The target is a gamma-glutamylcyclotransferase family protein from Desulfobulbaceae, possibly a single domain of the full protein. Its binding site consists mainly of helical surface and an adjoining loop.

Target sequence: MHYLVFVYGTLKKGFSNHRLLTGAEFVGAAQTLEKFAMYYSTGTPIVLKEEAVSPIFGELYRVDEKILAALDSLEGHPDWYRREQVDISVDDGGQGKRLETAWLYFSLDKRGMLVPSGKFLSEVEPQW

Starting binder, a nanobody (VHH): EVQLVESGGGLVQAGGSLRLSCVASGISISGNLMAWYRQPPGNERDWVATIKSDGTPYADSVKGRFTVSRDNAKNTLYLQMNSLEPEDTATYYCWDPDNLIWGQGTLVTVSS

This is the structural model for those sequences.
């Protein structure tokens, strides 16, 4: 069984936790259709479901059940972060973009500073 | 040849304590992301706790009662379970998400 997972933070290519996606299929660069709020604190972004500031930008992956369990353990799902299905626009290398529904890990607690762009760019630099 | 082996399970009265061990062989768990899960009889596996370099999050149902630790010299992950309740009855599994390896599990039964 395979699952679509949208990642916006340290799981992205070139970031510290990307190794957990070893063996997953990179589908493409992606963004949420709905607006949410991204916050950043000390190398880690979070996304809050209940605040609408911007689309969230990231990457879409297709993962199997074992990789999904690895991501869930990283995020402490369901009590630390909770994944929910959201609508995603993805550019998978074809002509134009297409719509998918994918899992996104939402934080249950607000912390850090707002990232108005919805783009997590660096683990070591301010995001504004 | 990579294995995770849990031990320390058994029968315990409510209010009691147990310490579970997960010994890794064929890999080092030093500094790695590791987790504990549990599977109550007839149910799915539930996340219990994760130990990682920047914190140790716990499931709401075990916060304040369970503690995860590791001993890198012994290549062993621990789960200290205090104030046990009958709802803690489950098979407990060690999980290595980097290598995608589950342990074989150790049964904990908490009697009222």
């Amino acid at each position: 069984m395979h699952y679509l997972v949208f990642v916006y933070g340290t799981l992205k290519k070139g970031f510290s936790n990307h190794r957990l996606l070893t063996g997953a299929e990179f589908v493409g660069a992606a963004q949420t259709l709905e607006k949410f709020a991204m916050y950043y604190s000390t190398g880690t972004p979070i996304v809050l479901k209940e605040e609408a500031v911007s689309p969230i930008f990231g990457e879409l992956y297709r993962v199997d059940e074992k990789i999904l369990a690895a991501l869930d353990s990283l995020e402490g799902h369901p009590d630390w972060y909770r994944r929910e299905q959201v609508d995603i626009s993805v550019d998978d290398g074809g002509q134009g973009k297409r719509l998918e529904t994918a899992w996104l890990y939402f934080s249950l607690d607000k912390r850090g500073m707002l990232v108005p762009s919805g783009k997590f760019l660096s683990e070591v630099e301010p995001q504004w | 040849e990579v294995q995770l082996v849990e031990s320390g399970g058994g029968l315990v009265q409510a209010g009691g304590s147990l310490r579970l061990s997960c010994v890794a062989s064929g890999i080092s768990i030093s500094g790695n992301l590791m987790a504990w899960y549990r599977q109550p009889p007839g149910n799915e596996r539930d996340w219990v706790a994760t130990i990682k370099s920047d914190g140790t999050p716990y499931a709401d149902s075990v916060k304040g009662r369970f503690t995860v630790s590791r001993d890198n010299a012994k290549n062993t992950l621990y789960l200290q379970m205090n104030s046990l309740e009958p709802e803690d009855t489950a098979t407990y599994y060690c999980w290595d998400p980097d290598n995608l390896i589950w342990g074989q599990g150790t049964l904990v039964t908490v009697s009222s």

Numbering is sequential along each chain and follows no antibody scheme. The target's helices present R19, L20, K66, A69, A70, S73 and L74, and its loop presents G76, D79 and W80. All structures and binding effects are computational predictions, with no experimental measurement behind them. Each candidate is made from the current lead, which is initially the starting nanobody.

## Candidate 1: L33I+T50H

If the binder undergoes L33I+T50H, its complex with the target is predicted to form far less readily. In the current lead, L33 of CDR1 rests against target L20 and L74, and T50 of CDR2 hydrogen-bonds to the backbone of target S73. The candidate cannot be placed reliably on the target. A bulky histidine may be unable to reproduce the threonine's bond, but neither edit can be blamed individually, and both are dropped.

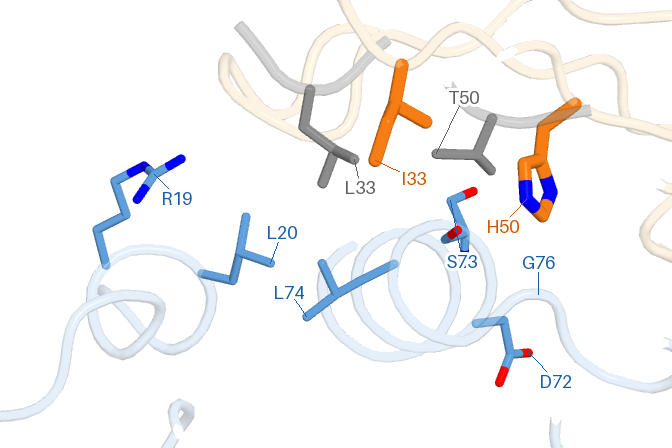
L33I+T50H near target L20, S73 and L74, with old side chains in gray, new ones in orange and target residues in blue. Dashes in these pictures mark polar contacts in a single prediction; a bond that most other predictions lack is treated as absent in the text.

## Candidate 2: D98R

With D98R, the binder is expected to hold the target much less firmly. D98, in CDR3, forms a salt bridge with target R19, whereas the arginine variant has no dependable bound structure. Reversing the charge probably turns an attraction into a repulsion. The current lead is unchanged.

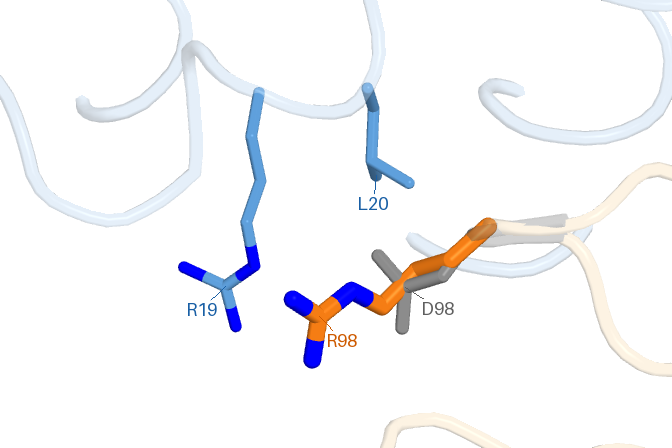
D98R beside target R19 and L20.

## Candidate 3: D98Q

Judged against the current lead, D98Q confers greatly diminished predicted binding and is discarded. Glutamine can form hydrogen bonds but lacks the charge for a salt bridge with target R19, and the candidate's placement is uncertain. Since a neutral residue also fares badly, losing the negative charge appears costly even without added repulsion.

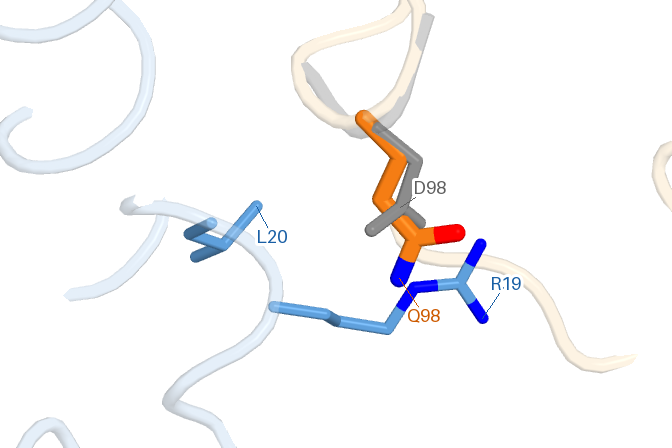
D98Q with target R19 and L20.

## Candidate 4: P97D

If the binder takes on P97D, the modelled complex forms much less readily, so proline stays. P97 of CDR3 lies against target A70, and no reliable arrangement emerges for the aspartate. The edit plausibly brings a charge to a nonpolar patch while removing the backbone restraint that proline gives the loop.

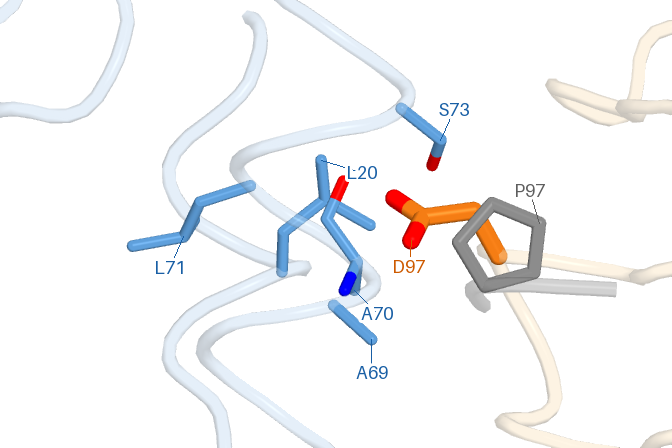
P97D laid onto the earlier design's pose, near target L20, A69, A70 and S73.

## Candidate 5: K52M

With K52M, the binder is predicted to hold the target less firmly, and the edit is not kept. K52 of CDR2 sits against target W80, while methionine only grazes target L74 and W80. The two side chains are similar in length, which suggests that lysine's charged tip matters. Cations can interact favorably with a tryptophan ring, although the contacts do not establish that interaction here.

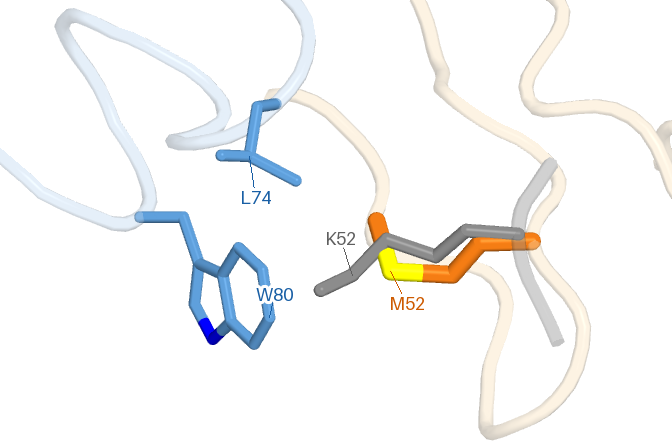
K52M next to target L74 and W80.

## Candidate 6: P57E

Relative to the current lead, P57E sharply reduces computed binding and is set aside. The ring of P57, in CDR2, meets target W80, and the glutamate variant yields no trustworthy complex. Proline often fits well against aromatic rings, and a flexible, charged side chain is probably a poor substitute.

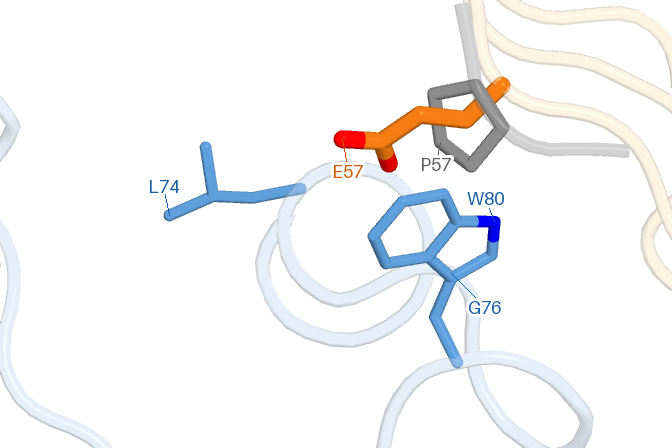
P57E near target L74, G76 and W80.

## Candidate 7: A59K

If the binder undergoes A59K, the complex is expected to form far less readily. A59 of CDR2 makes only marginal contact with target D79. Lysine could in principle pair with that aspartate, but the candidate has no well-defined binding position. The contacts do not explain so large a loss. Alanine is retained.

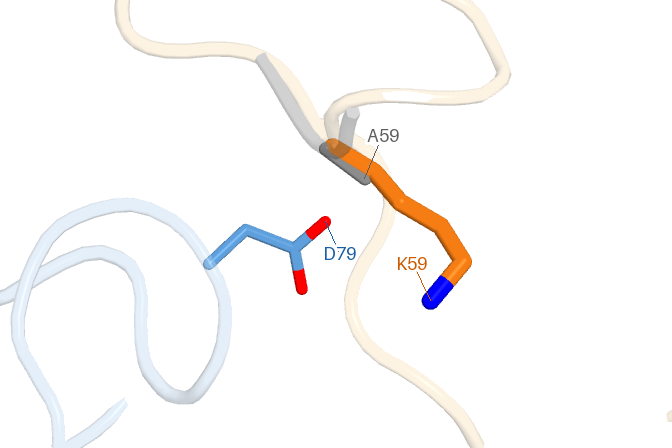
A59K beside target D79.

## Candidate 8: L33Q

With L33Q, the binder's modelled hold on the target is much weaker, and the current lead stands. The edit removes the leucine that contacts target L20 and L74, leaving the bound arrangement unresolved. A polar amide is costly to shield from water between leucines, so this CDR1 position probably needs a nonpolar side chain.

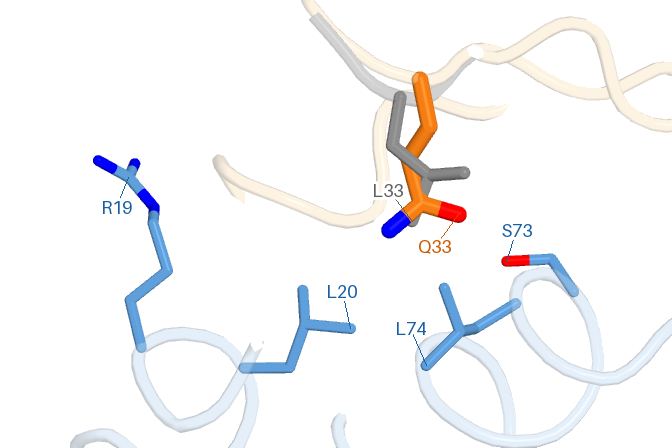
L33Q with target R19, L20, S73 and L74.

## Candidate 9: Y58E

Compared with the current lead, Y58E confers diminished predicted binding and is dropped. Y58 of CDR2 brushes target D79, whereas glutamate makes no persistent contact with the target. An extra negative charge near that aspartate may be unfavorable, or tyrosine may support the shape of CDR2. The sparse contacts cannot distinguish these explanations.

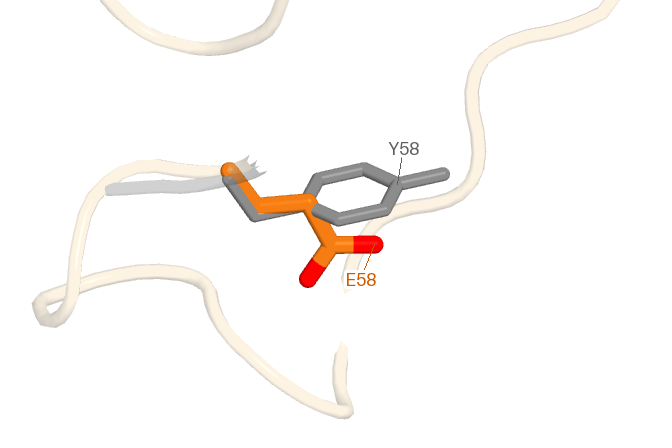
Y58E, with no target residue close enough to be drawn.

## Candidate 10: D98E

If the binder acquires D98E, its complex with the target is predicted to form more readily. Glutamate preserves the salt bridge that aspartate makes with target R19 and also lies closely against that residue. Its extra methylene group apparently supplies reach and contact surface while keeping the charge that D98R and D98Q remove. This candidate becomes the current lead.

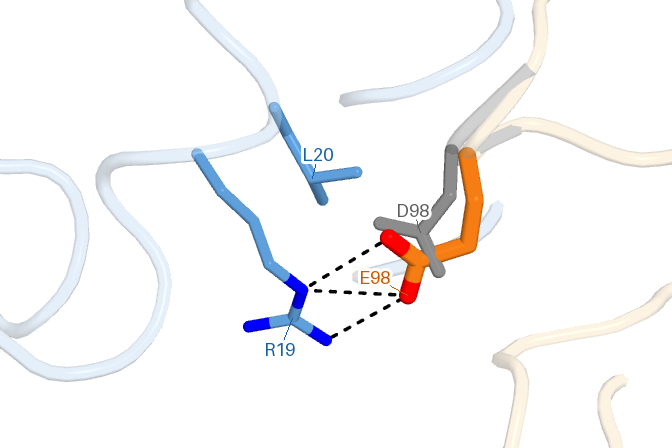
D98E alongside target R19 and L20.

## Candidate 11: L33V+W95Y

With L33V+W95Y, the binder is expected to hold the target more firmly. In CDR1, the smaller valine keeps leucine's contact with target L74 but gives up target L20. In CDR3, W95 rests on target A69 and A70 and hydrogen-bonds to target S73. Tyrosine lies against all three and instead hydrogen-bonds to the backbone of target A70. The binder's framework residue W47 also gains a contact with target D79.

Two smaller side chains that retain nonpolar and aromatic character may let the binder settle more closely on the helix. Neither edit is tested alone, so the gain belongs to the pair, and both join D98E in the current lead.

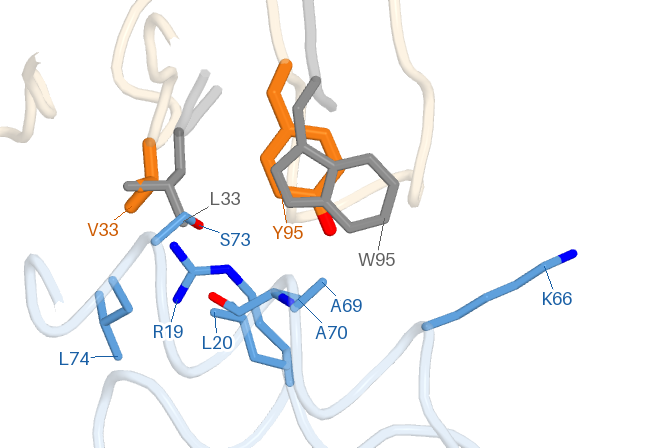
L33V+W95Y near target L20, A69, A70, S73 and L74.

## Candidate 12: D54I+P97Q

Judged against the current lead, D54I+P97Q confers far poorer computed binding, and neither edit is kept. D54 of CDR2 only skims target T44, while binder P97 contacts target A70. The candidate's own contacts cannot be assigned with confidence. Loss of the proline is a plausible cause given P97D, but a contribution from D54I cannot be excluded.

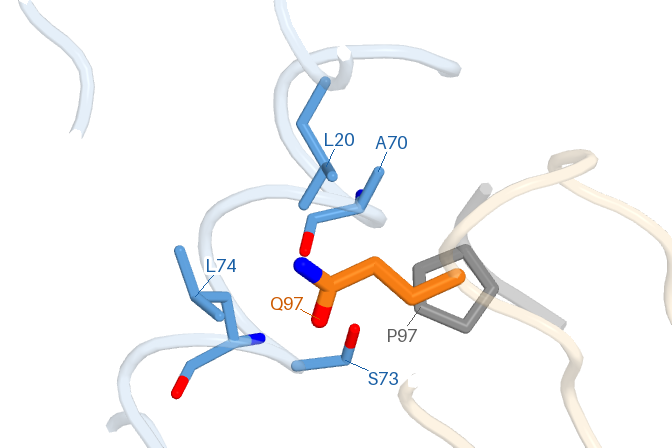
P97Q laid onto the earlier design's pose, with target L20, A70, S73 and L74.

## Candidate 13: L100D

If the binder undergoes L100D, the modelled complex forms far less readily. L100 of CDR3 lies against target K66, and aspartate keeps that contact while adding a salt bridge. However, binder Y95 loses both its packing against target A70 and its hydrogen bond to that residue's backbone. The new ion pair seems too little compensation for disturbing the tyrosine, and leucine stays.

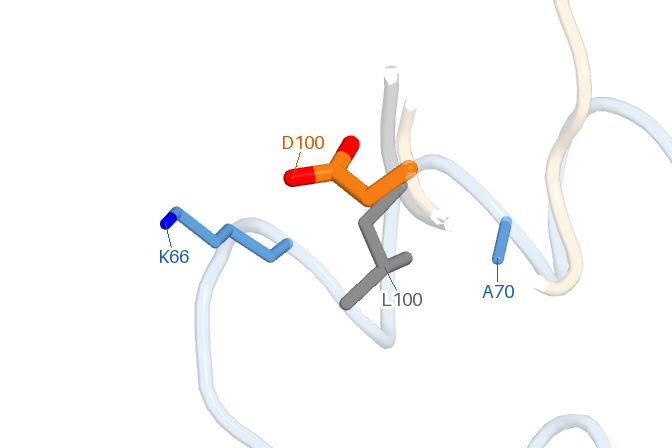
L100D with target K66 and A70.

## Candidate 14: P97L

With P97L, the binder is predicted to grip the target much less firmly, so the edit is discarded. Leucine extends proline's contact with target A70 to target S73 and L74, and binder Y37 gains a hydrogen bond to target S73. Meanwhile, binder Y95 loses contact with target A69. These changes alone do not account for the size of the loss. Since charged and nonpolar replacements both fare badly, proline's compact ring may be needed to shape CDR3.

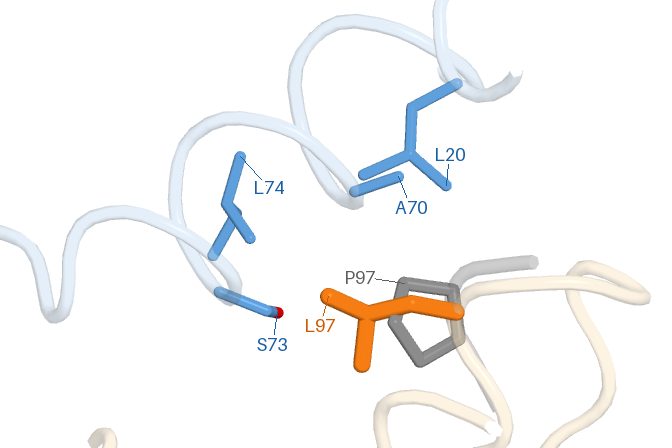
P97L near target L20, A70, S73 and L74.

## Candidate 15: K52R

Relative to the current lead, K52R confers improved predicted binding. At this stage, binder K52 contacts target W80 and hydrogen-bonds to the backbone of target L74. Arginine keeps both interactions and adds packing against that leucine. Taken with K52M, this suggests a preference for a positively charged hydrogen-bond donor, with the flat guanidinium group offering more surface than lysine's amine. K52R is carried into the current lead.

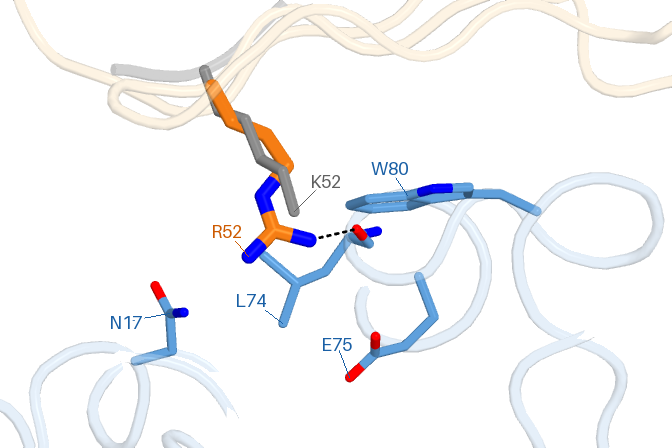
K52R among target N17, L74, E75 and W80.

## Candidate 16: P57F

If the binder takes on P57F, the complex is expected to form much less readily, and proline is retained. Phenylalanine contacts target W80 as proline does, but binder R52 loses its packing against target L74 and W80. The larger ring may crowd the arginine aside. Together with P57E, this points to a need for a compact, conformationally restricted residue.

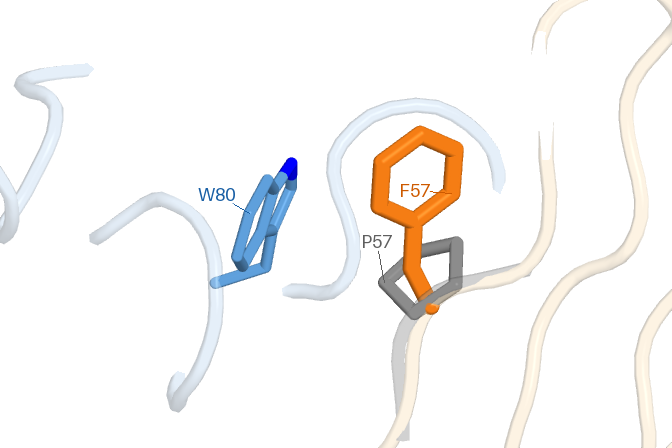
P57F beside target W80.

## Final design and target preferences

The best design is candidate 15, which carries L33V+K52R+W95Y+D98E. It is predicted to bind far better than the starting nanobody, and its interface is modelled with confidence.

Final sequence: EVQLVESGGGLVQAGGSLRLSCVASGISISGNVMAWYRQPPGNERDWVATIRSDGTPYADSVKGRFTVSRDNAKNTLYLQMNSLEPEDTATYYCYDPENLIWGQGTLVTVSS

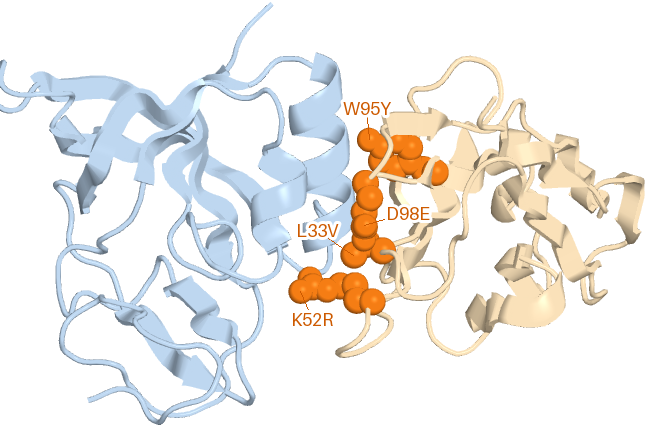
The whole final complex, with the target in pale blue, the binder in pale orange and side chains that differ from the start as orange spheres.

Along the target's helices, the predictions favor a negative charge at binder position 98, preferably glutamate, to pair with target R19. They also favor nonpolar V33 against target L74 combined with aromatic Y95 across target A69, A70 and S73. Binder P97 and L100 complete this surface at target A70 and K66. Binder Y37 and T50 hydrogen-bond to the backbone of target S73, although neither is varied alone.

Toward the target's loop, the predictions favor arginine at binder position 52, spanning target L74 and W80, and proline at 57 against the same tryptophan. Binder W47 covers target G76, H77, D79 and W80, and the backbone of binder D60 hydrogen-bonds to target D79 despite their like charges. Alternatives at these two positions are untested.

The predictions argue against neutralizing or reversing the charge at binder position 98, removing it at 52, making 33 polar or replacing either interface proline. They also disfavor the charges introduced by Y58E, A59K and L100D. Overall, they favor conservative edits that refine side-chain size and reach while preserving chemical character, and an added contact is no assurance of a gain when Y95 loses part of its fit on the target helix.